# Mutational analysis of a nanobody designed against ThiS

The target was the thiamine biosynthesis protein ThiS.

Target sequence: MNLRVNGKDVELPGPISLLDYIARLGVDPLAVAVELNGEIVARESYTERTLNEGDRLEIVRMVGGGRR

Starting nanobody (VHH), numbered sequentially along the chain: EVQLVESGGGLVEAGGSLRLSCVASGLNLSRHEIAWFRQVPGQEREFVSHINDDGTQLYYADSVKGRFTISRDNAKNAMYLQMNELKPDDTAVYYCAAFKLGRRGTVIRVARKFWGQGTQVTVSS

Backbone model:
Amino acid sequence: MNLRVNGKDVELPGPISLLDYIARLGVDPLAVAVELNGEIVARESYTERTLNEGDRLEIVRMVGGGRR
Amino acid sequence: EVQLVESGGGLVEAGGSLRLSCVASGLNLSRHEIAWFRQVPGQEREFVSHINDDGTQLYYADSVKGRFTISRDNAKNAMYLQMNELKPDDTAVYYCAAFKLGRRGTVIRVARKFWGQGTQVTVSS
Repeated sequence: MNLRVNGKDVELPGPISLLDYIARLGVDPLAVAVELNGEIVARESYTERTLNEGDRLEIVRMVGGGRR
Repeated sequence: EVQLVESGGGLVEAGGSLRLSCVASGLNLSRHEIAWFRQVPGQEREFVSHINDDGTQLYYADSVKGRFTISRDNAKNAMYLQMNELKPDDTAVYYCAAFKLGRRGTVIRVARKFWGQGTQVTVSS
């Protein structure tokens, strides 16, 4: 399965839930901001959203250099 | 040497069932993402089903949901695909696959992949 993640072409084994993807990153799901195909995805929807062929995922850690 | 060996394919009537098996050697399936794909001659391989490395997440193509069940047996280093309510459109060569994922920043991707030889499934009406 091929998709774009943060502007890069990537291969995954197949469809995978957004929550499962975030869990594999090893980060707190609360510490990321997620946009899927131009739509902001709330944390409550992570288990309901599945990454599929041709999707565009933007995901960033919200680890703040701007927080003091 | 890494090998994945499929078995259990064959000829079956529509509405019937088959159970495919995949036994691995040279790698530990419990530490891999494991999937079934299928291919009709002249077409690209099609995703069928996927189980993540700890077995907590199961994924299915829409065309097989409710009919196919993926499972694995870590003690036997094996993976299975139970296929029920088979249709002529399910006719294909079925491949088992193992994937090792890599992580860089917020990008997760396949770093290594291994394929079996394939087993033929033919569904007649």

All structures and binding effects reported here were predicted by computation, and none was measured.

## 1. T106L

T106, in the binder's CDR3, packed against target I59 and V60 and hydrogen-bonded to target N6 and the I59 backbone. Predicted binding after T106L was better than that of the starting design, and the variant became the current lead. Leucine gave up both hydrogen bonds but extended its packing to target L25 and R61, suggesting that nonpolar coverage was worth more at this site.

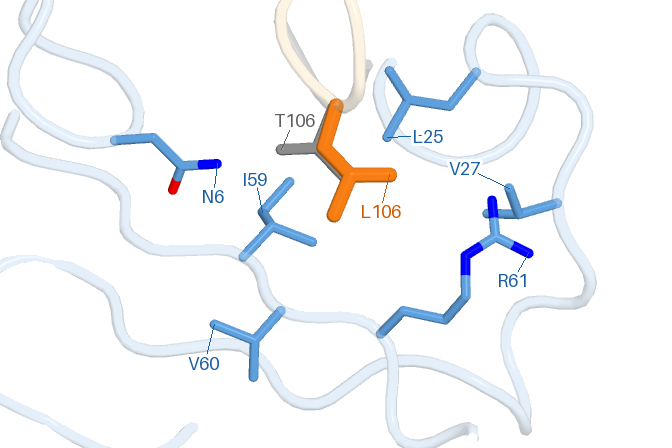
T106L near target N6, L25, I59, V60 and R61, with the old side chain in gray, the new one in orange and target residues in blue. The close-ups each come from a single predicted structure, whose polar contacts are dashed; the text follows the consensus of the predictions, so the two can differ.

## 2. I108K and K113R

In CDR3, I108 lay against target Y21, R24 and L25, while K113 formed a salt bridge with target E11. Together, I108K and K113R compromised predicted affinity and were discarded. R113 preserved the salt bridge, whereas K108 lost target L25 and hydrogen-bonded to the R24 backbone. Placing a charge on a largely nonpolar surface may have been costly, although the two mutations were not separated.

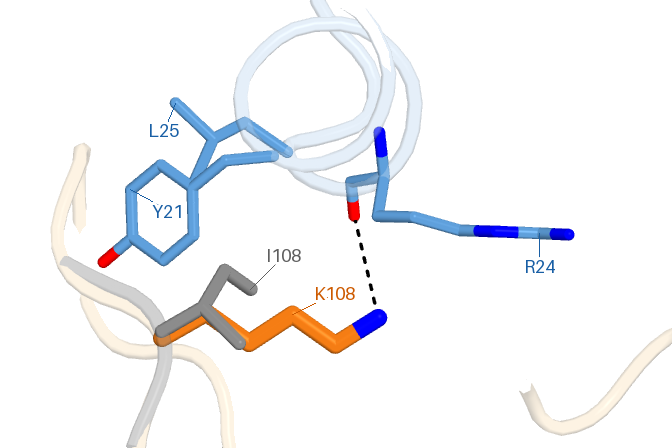
I108K beside target Y21, R24 and L25.

## 3. Y59R and L101W

Y59 in CDR2 touched target P15 and I16 and hydrogen-bonded to D20 and the S17 backbone. L101 in CDR3 contacted target P13 and R24. The Y59R/L101W variant had lower computed affinity than the current lead. R59 formed a salt bridge with target D20 but lost P15 and S17 and approached the positive R24, while W101 added target L12. Charge repulsion, lost tyrosine contacts or the bulk of tryptophan could each have contributed.

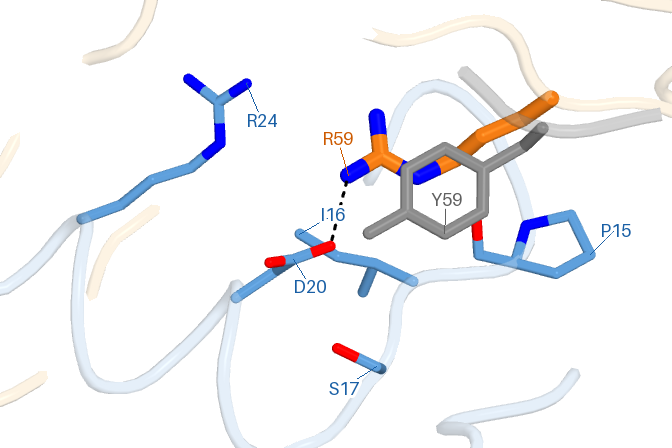
Y59R with target P15, I16, S17, D20 and R24.

## 4. F99V and R103D

In CDR3, F99 rested on target P13. Binder R103 packed against target L25, hydrogen-bonded to its backbone and lay near the like-charged R61. Modelled binding after F99V and R103D was far worse than that of the current lead. The variant could not be placed reliably on ThiS, so contacts offered no explanation and neither mutation could be singled out.

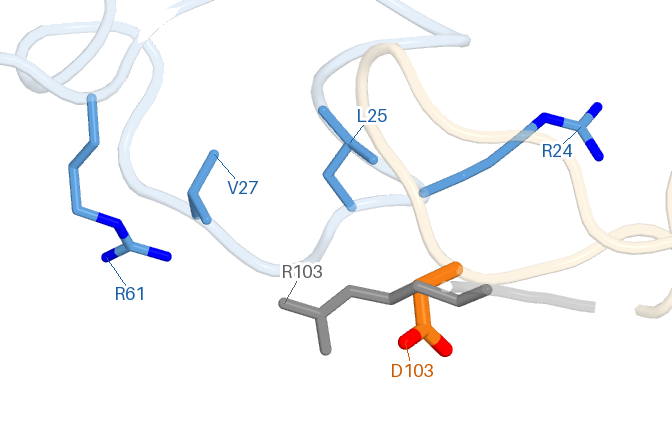
R103D overlaid on the earlier design's pose, with target R24, L25, V27 and R61.

## 5. N52T and Q57R

In CDR2, N52 only grazed target D20 and R24, and Q57 packed against D20. The N52T and Q57R mutations boosted predicted affinity, and both were carried forward. The contacts were essentially unchanged and did not account for the gain. An arginine beside the acidic D20 might have improved the electrostatics, but the benefit could be assigned only to the pair.

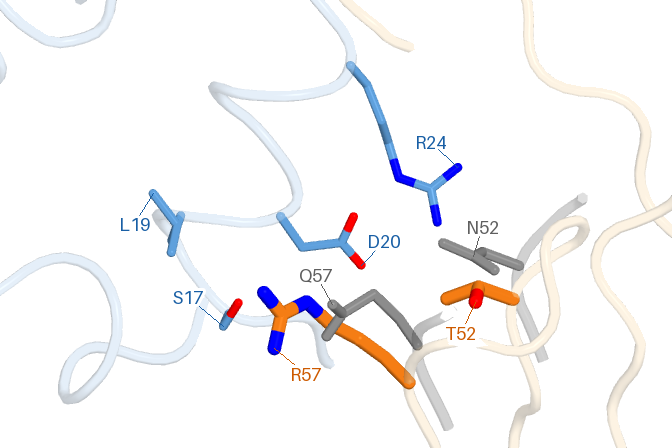
Q57R and N52T near target S17, L19, D20 and R24.

## 6. Y59H

Binder Y59 combined packing against target P15 and I16 with hydrogen bonds to S17 and D20. The Y59H variant showed lower predicted affinity than the current lead. Histidine kept the packing and bonded to the P15 backbone, but lost both original hydrogen bonds, probably because of its shorter reach. A new salt bridge between binder R57 and target D20 did not appear to compensate.

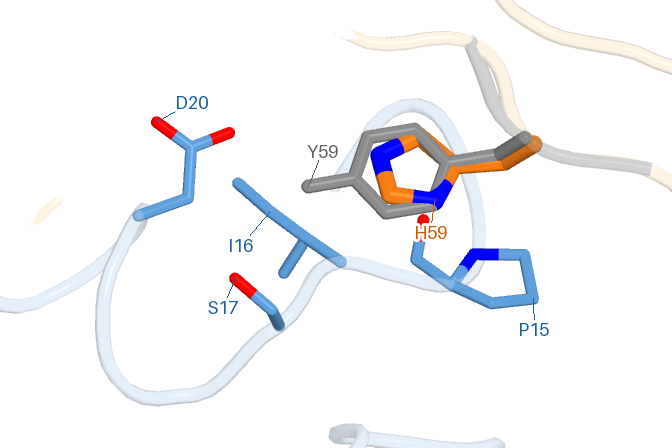
Y59H beside target P15, I16, S17 and D20.

## 7. L106D and R109W

In CDR3, L106 lay against target L25, I59, V60 and R61, and R109 against target V10. After L106D and R109W, binding was predicted to be worse than that of the current lead. W109 still touched V10. D106 gained a salt bridge with R61 and a backbone hydrogen bond to target Y21, but lost I59 and V60. This was consistent with a nonpolar preference at position 106, though the tryptophan may also have mattered.

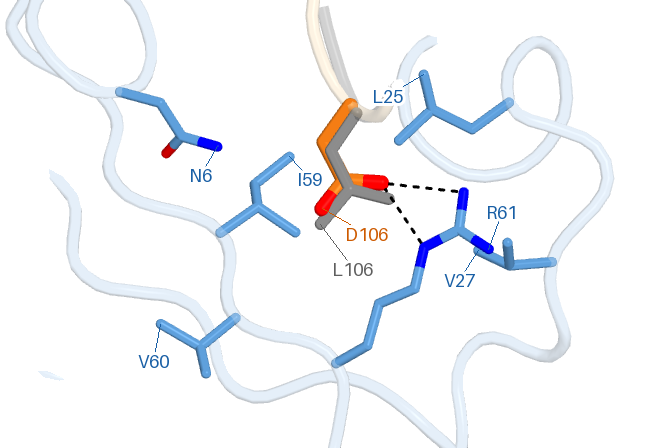
L106D among target N6, L25, V27, I59, V60 and R61.

## 8. K113E

K113 in CDR3 was paired with target E11 in a salt bridge. The K113E mutation left computed affinity about the same and was not adopted. An attractive pair had become two neighboring negative charges at no evident cost. The bridge therefore probably contributed little, as is common where water screens surface charges.

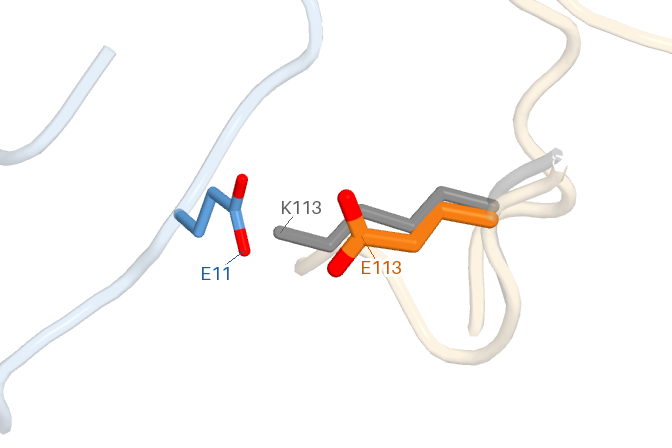
K113E next to target E11.

## 9. H50F

H50 in CDR2 contacted target P13. The predicted affinity of variant H50F was similar to that of the current lead, and histidine was retained. Phenylalanine reached further along the target loop, touching G14 and I16 as well as P13, but the broader contact brought no apparent benefit.

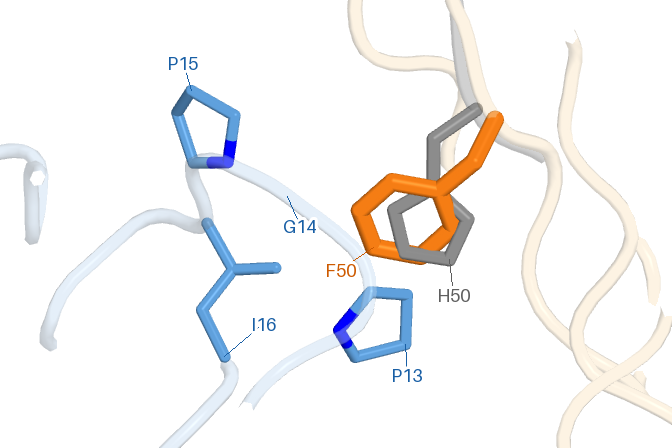
H50F along target P13, G14, P15 and I16.

## 10. Y59T

Binder Y59 spanned the target from P15 and I16 to its hydrogen-bond partners, S17 and D20. Computed binding after Y59T was worse than that of the current lead. Threonine made only marginal contact with P15, although binder R57 again formed a salt bridge with D20. A hydroxyl on a short side chain seemingly could not replace one held out by an aromatic ring.

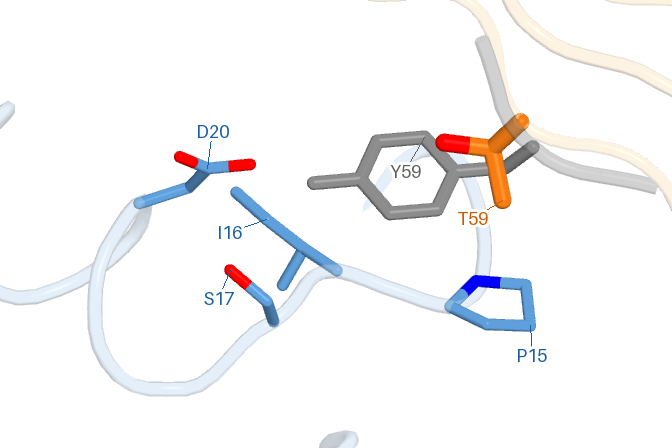
Y59T with target P15, I16, S17 and D20.

## 11. L101A and G105S

In CDR3, L101 sat against target P13 and R24, while G105 just brushed target L25. The L101A and G105S mutations severely compromised predicted affinity. No dependable model of the complex emerged, leaving the cause unresolved. Alanine may have removed useful packing, or serine may have disfavored a loop conformation accessible to glycine.

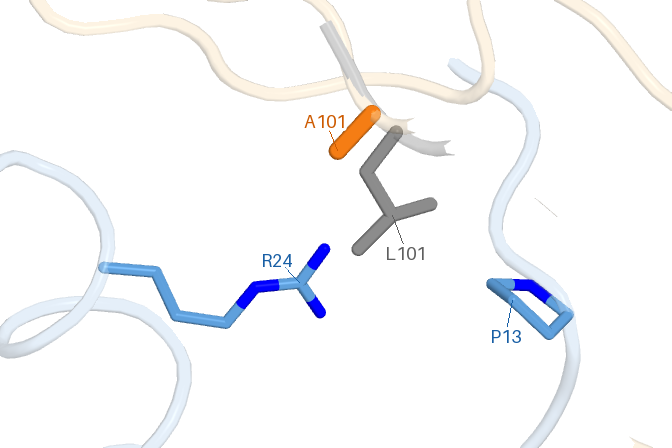
L101A near target P13 and R24.

## 12. F99W

Binder F99 had target P13 as its packing partner. Variant F99W had lower modelled affinity than the current lead. Tryptophan also reached target E11 and L12, but binder L101 lost its contact with P13, and binder V110 lost both its packing against L12 and its backbone hydrogen bond with E11. The larger ring appeared to gain contacts at the expense of its neighbors.

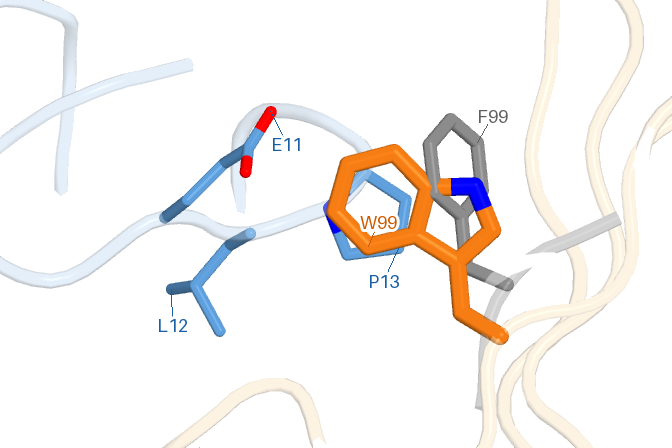
F99W beside target E11, L12 and P13.

## 13. R103V

R103 in CDR3 packed against target L25. Predicted binding after R103V was better than that of the current lead, and the mutation was kept. Valine itself only skimmed target R24 and L25, but binder L106 gained a backbone hydrogen bond to target Y21, and binder I108 reached target L12. The benefit may have been indirect, with CDR3 settling more closely once a long, positive side chain was removed from the vicinity of target arginines.

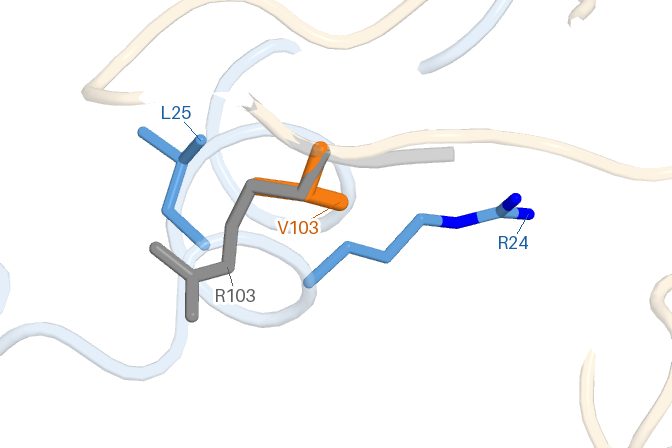
R103V next to target R24 and L25.

## 14. F99Y

The ring of binder F99 lay on target P13. The F99Y mutation, which added a hydroxyl to that ring, reduced predicted affinity. Tyrosine still packed against P13, so the contacts did not explain the loss. One possibility was that the hydroxyl became partly buried without a hydrogen-bond partner.

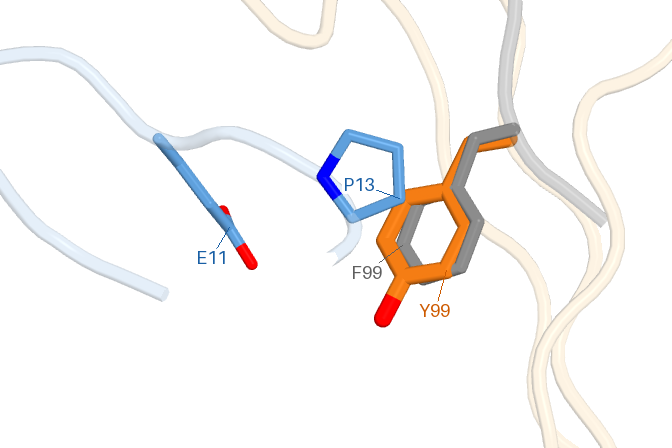
F99Y with target E11 and P13.

## 15. L106G and I108T

Binder L106 covered target L25, I59 and V60, and binder I108 covered target L12, Y21, R24 and L25. The L106G/I108T variant had far lower computed affinity than the current lead. G106 scarcely met the target, and T108 lost L12 and L25 while bonding to the R24 backbone. New contacts from binder G105 and V107 to the target strand carrying K8 and V10 suggested that the loop had shifted after losing two hydrophobic anchors.

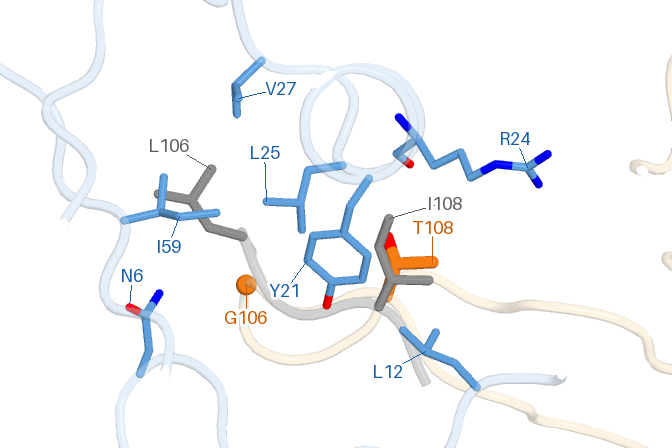
I108T and L106G among target N6, L12, Y21, R24, L25, V27 and I59.

## 16. D54I

D54 in CDR2 had no persistent contact with the target. Modelled binding after D54I was better than that of the current lead, which this variant replaced. Isoleucine packed against A23 and R24 on the target helix, and binder D53 also met R24. Binder H50 moved from target P13 to G14 and the P15 backbone, while binder E33 lost its salt bridge with R24. The added helix packing and nearby adjustments probably outweighed that loss.

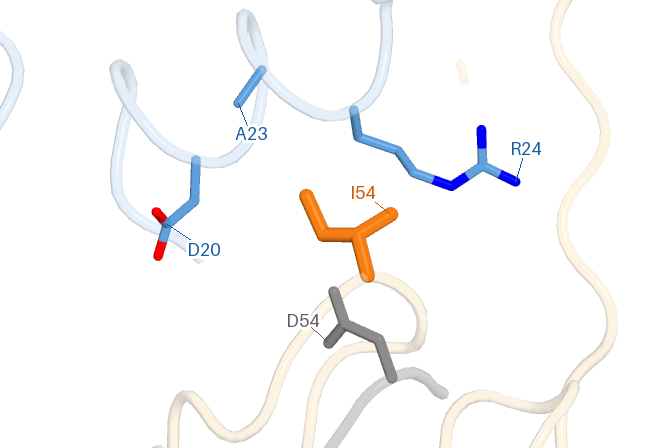
D54I near target D20, A23 and R24.

## 17. R104I and V110P

In CDR3, R104 made no lasting target contact, whereas V110 packed along target E11, L12 and P13 and shared a backbone-to-backbone hydrogen bond with E11. The R104I and V110P mutations sharply compromised predicted affinity. I104 likewise found no stable partner. P110 retained only packing against E11, and binder R109 lost target V10. Proline lacks a backbone amide hydrogen and was the likelier cause, although it was not tested alone.

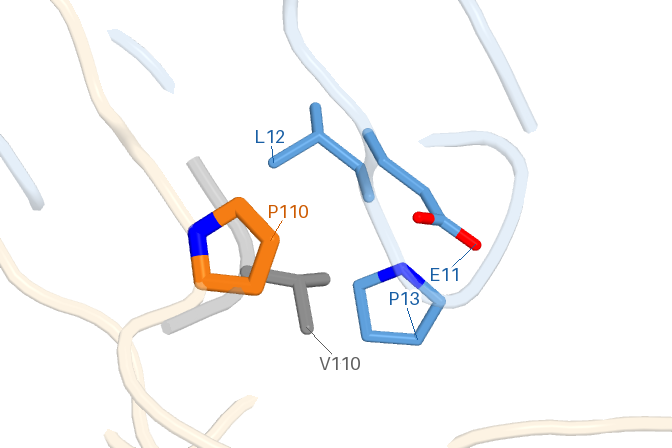
V110P alongside target E11, L12 and P13.

## 18. I108T

Binder I108 was seated among target L12, Y21, R24 and L25, with its backbone hydrogen-bonded to Y21. Predicted affinity for variant I108T was far lower than for the current lead. Threonine kept that bond but lost both target leucines. Binder L106 also lost its bond to Y21, and binder D53 its packing against R24. This single mutation suggested that a sizeable nonpolar side chain at position 108 supported the surrounding interface.

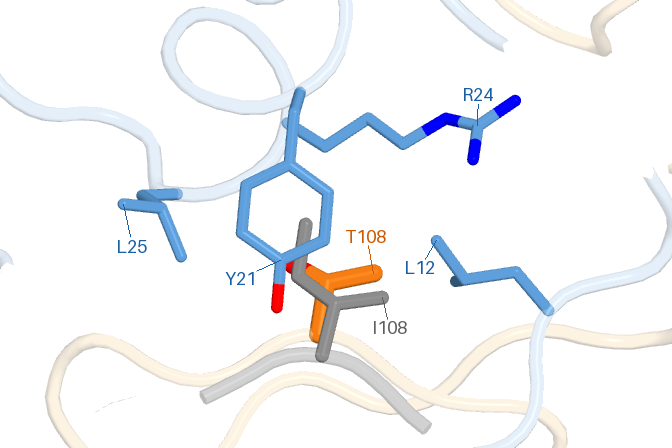
I108T with target L12, Y21, R24 and L25.

## 19. F99Y

Binder F99 still contacted target P13 in the current lead, which now included D54I. Binding after F99Y was again predicted to be worse. Tyrosine preserved the P13 contact and revealed no structural cause, but the same result in two backgrounds supported a preference for phenylalanine.

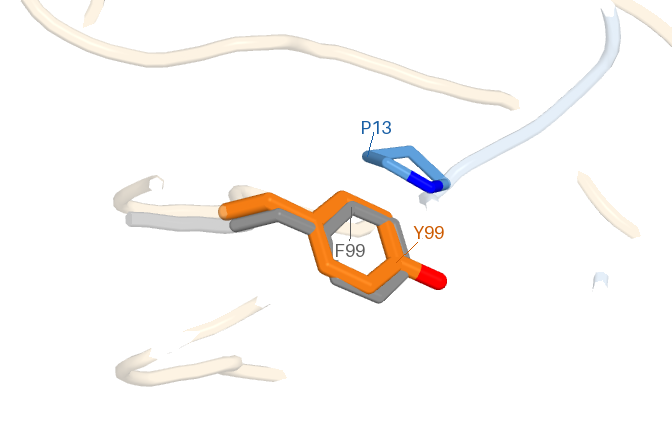
F99Y beside target P13.

## Final design and what the predictions favor

The best design carried N52T, D54I, Q57R, R103V and T106L. Its predicted binding was far better than that of the starting nanobody, and its interface was modelled with confidence.

Final sequence: EVQLVESGGGLVEAGGSLRLSCVASGLNLSRHEIAWFRQVPGQEREFVSHITDIGTRLYYADSVKGRFTISRDNAKNAMYLQMNELKPDDTAVYYCAAFKLGVRGLVIRVARKFWGQGTQVTVSS

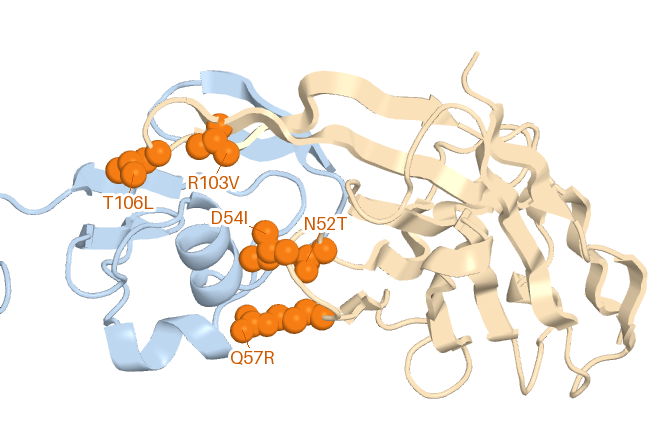
The final complex, with ThiS in pale blue, the binder in pale orange and side chains that differ from the start as orange spheres.

The predictions favored a hydrophobic CDR3 surface, with I108 against target L12, Y21, R24 and L25, and L106 extending across target L25, I59, V60 and R61. Binder V110 paired its backbone with target E11 and joined binder F99 and L101 around target P13. Phenylalanine was preferred to tyrosine or tryptophan at position 99, and valine to arginine at 103.

In CDR2, the models favored tyrosine at 59, which could pack against target P15 and I16 while hydrogen-bonding to S17 and D20. They also favored a nonpolar side chain at 54, facing target A23 and R24. Binder T52 and R57 were beneficial as a pair, and in the final model they contacted target I16 and formed a salt bridge with D20, respectively. Binder positions 50 and 113 each tolerated the one mutation tested there alone.

The predictions argued against a small polar residue at 108 and against replacing Y59 or F99. With less certainty, because the mutations came in pairs, they also disfavored lysine at 108, aspartate or glycine at 106, proline at 110, and the F99V/R103D and L101A/G105S combinations. Additional salt bridges or larger rings did not reliably improve computed affinity, which tended to reward well-fitted nonpolar side chains that left the backbone pairing with target E11 intact.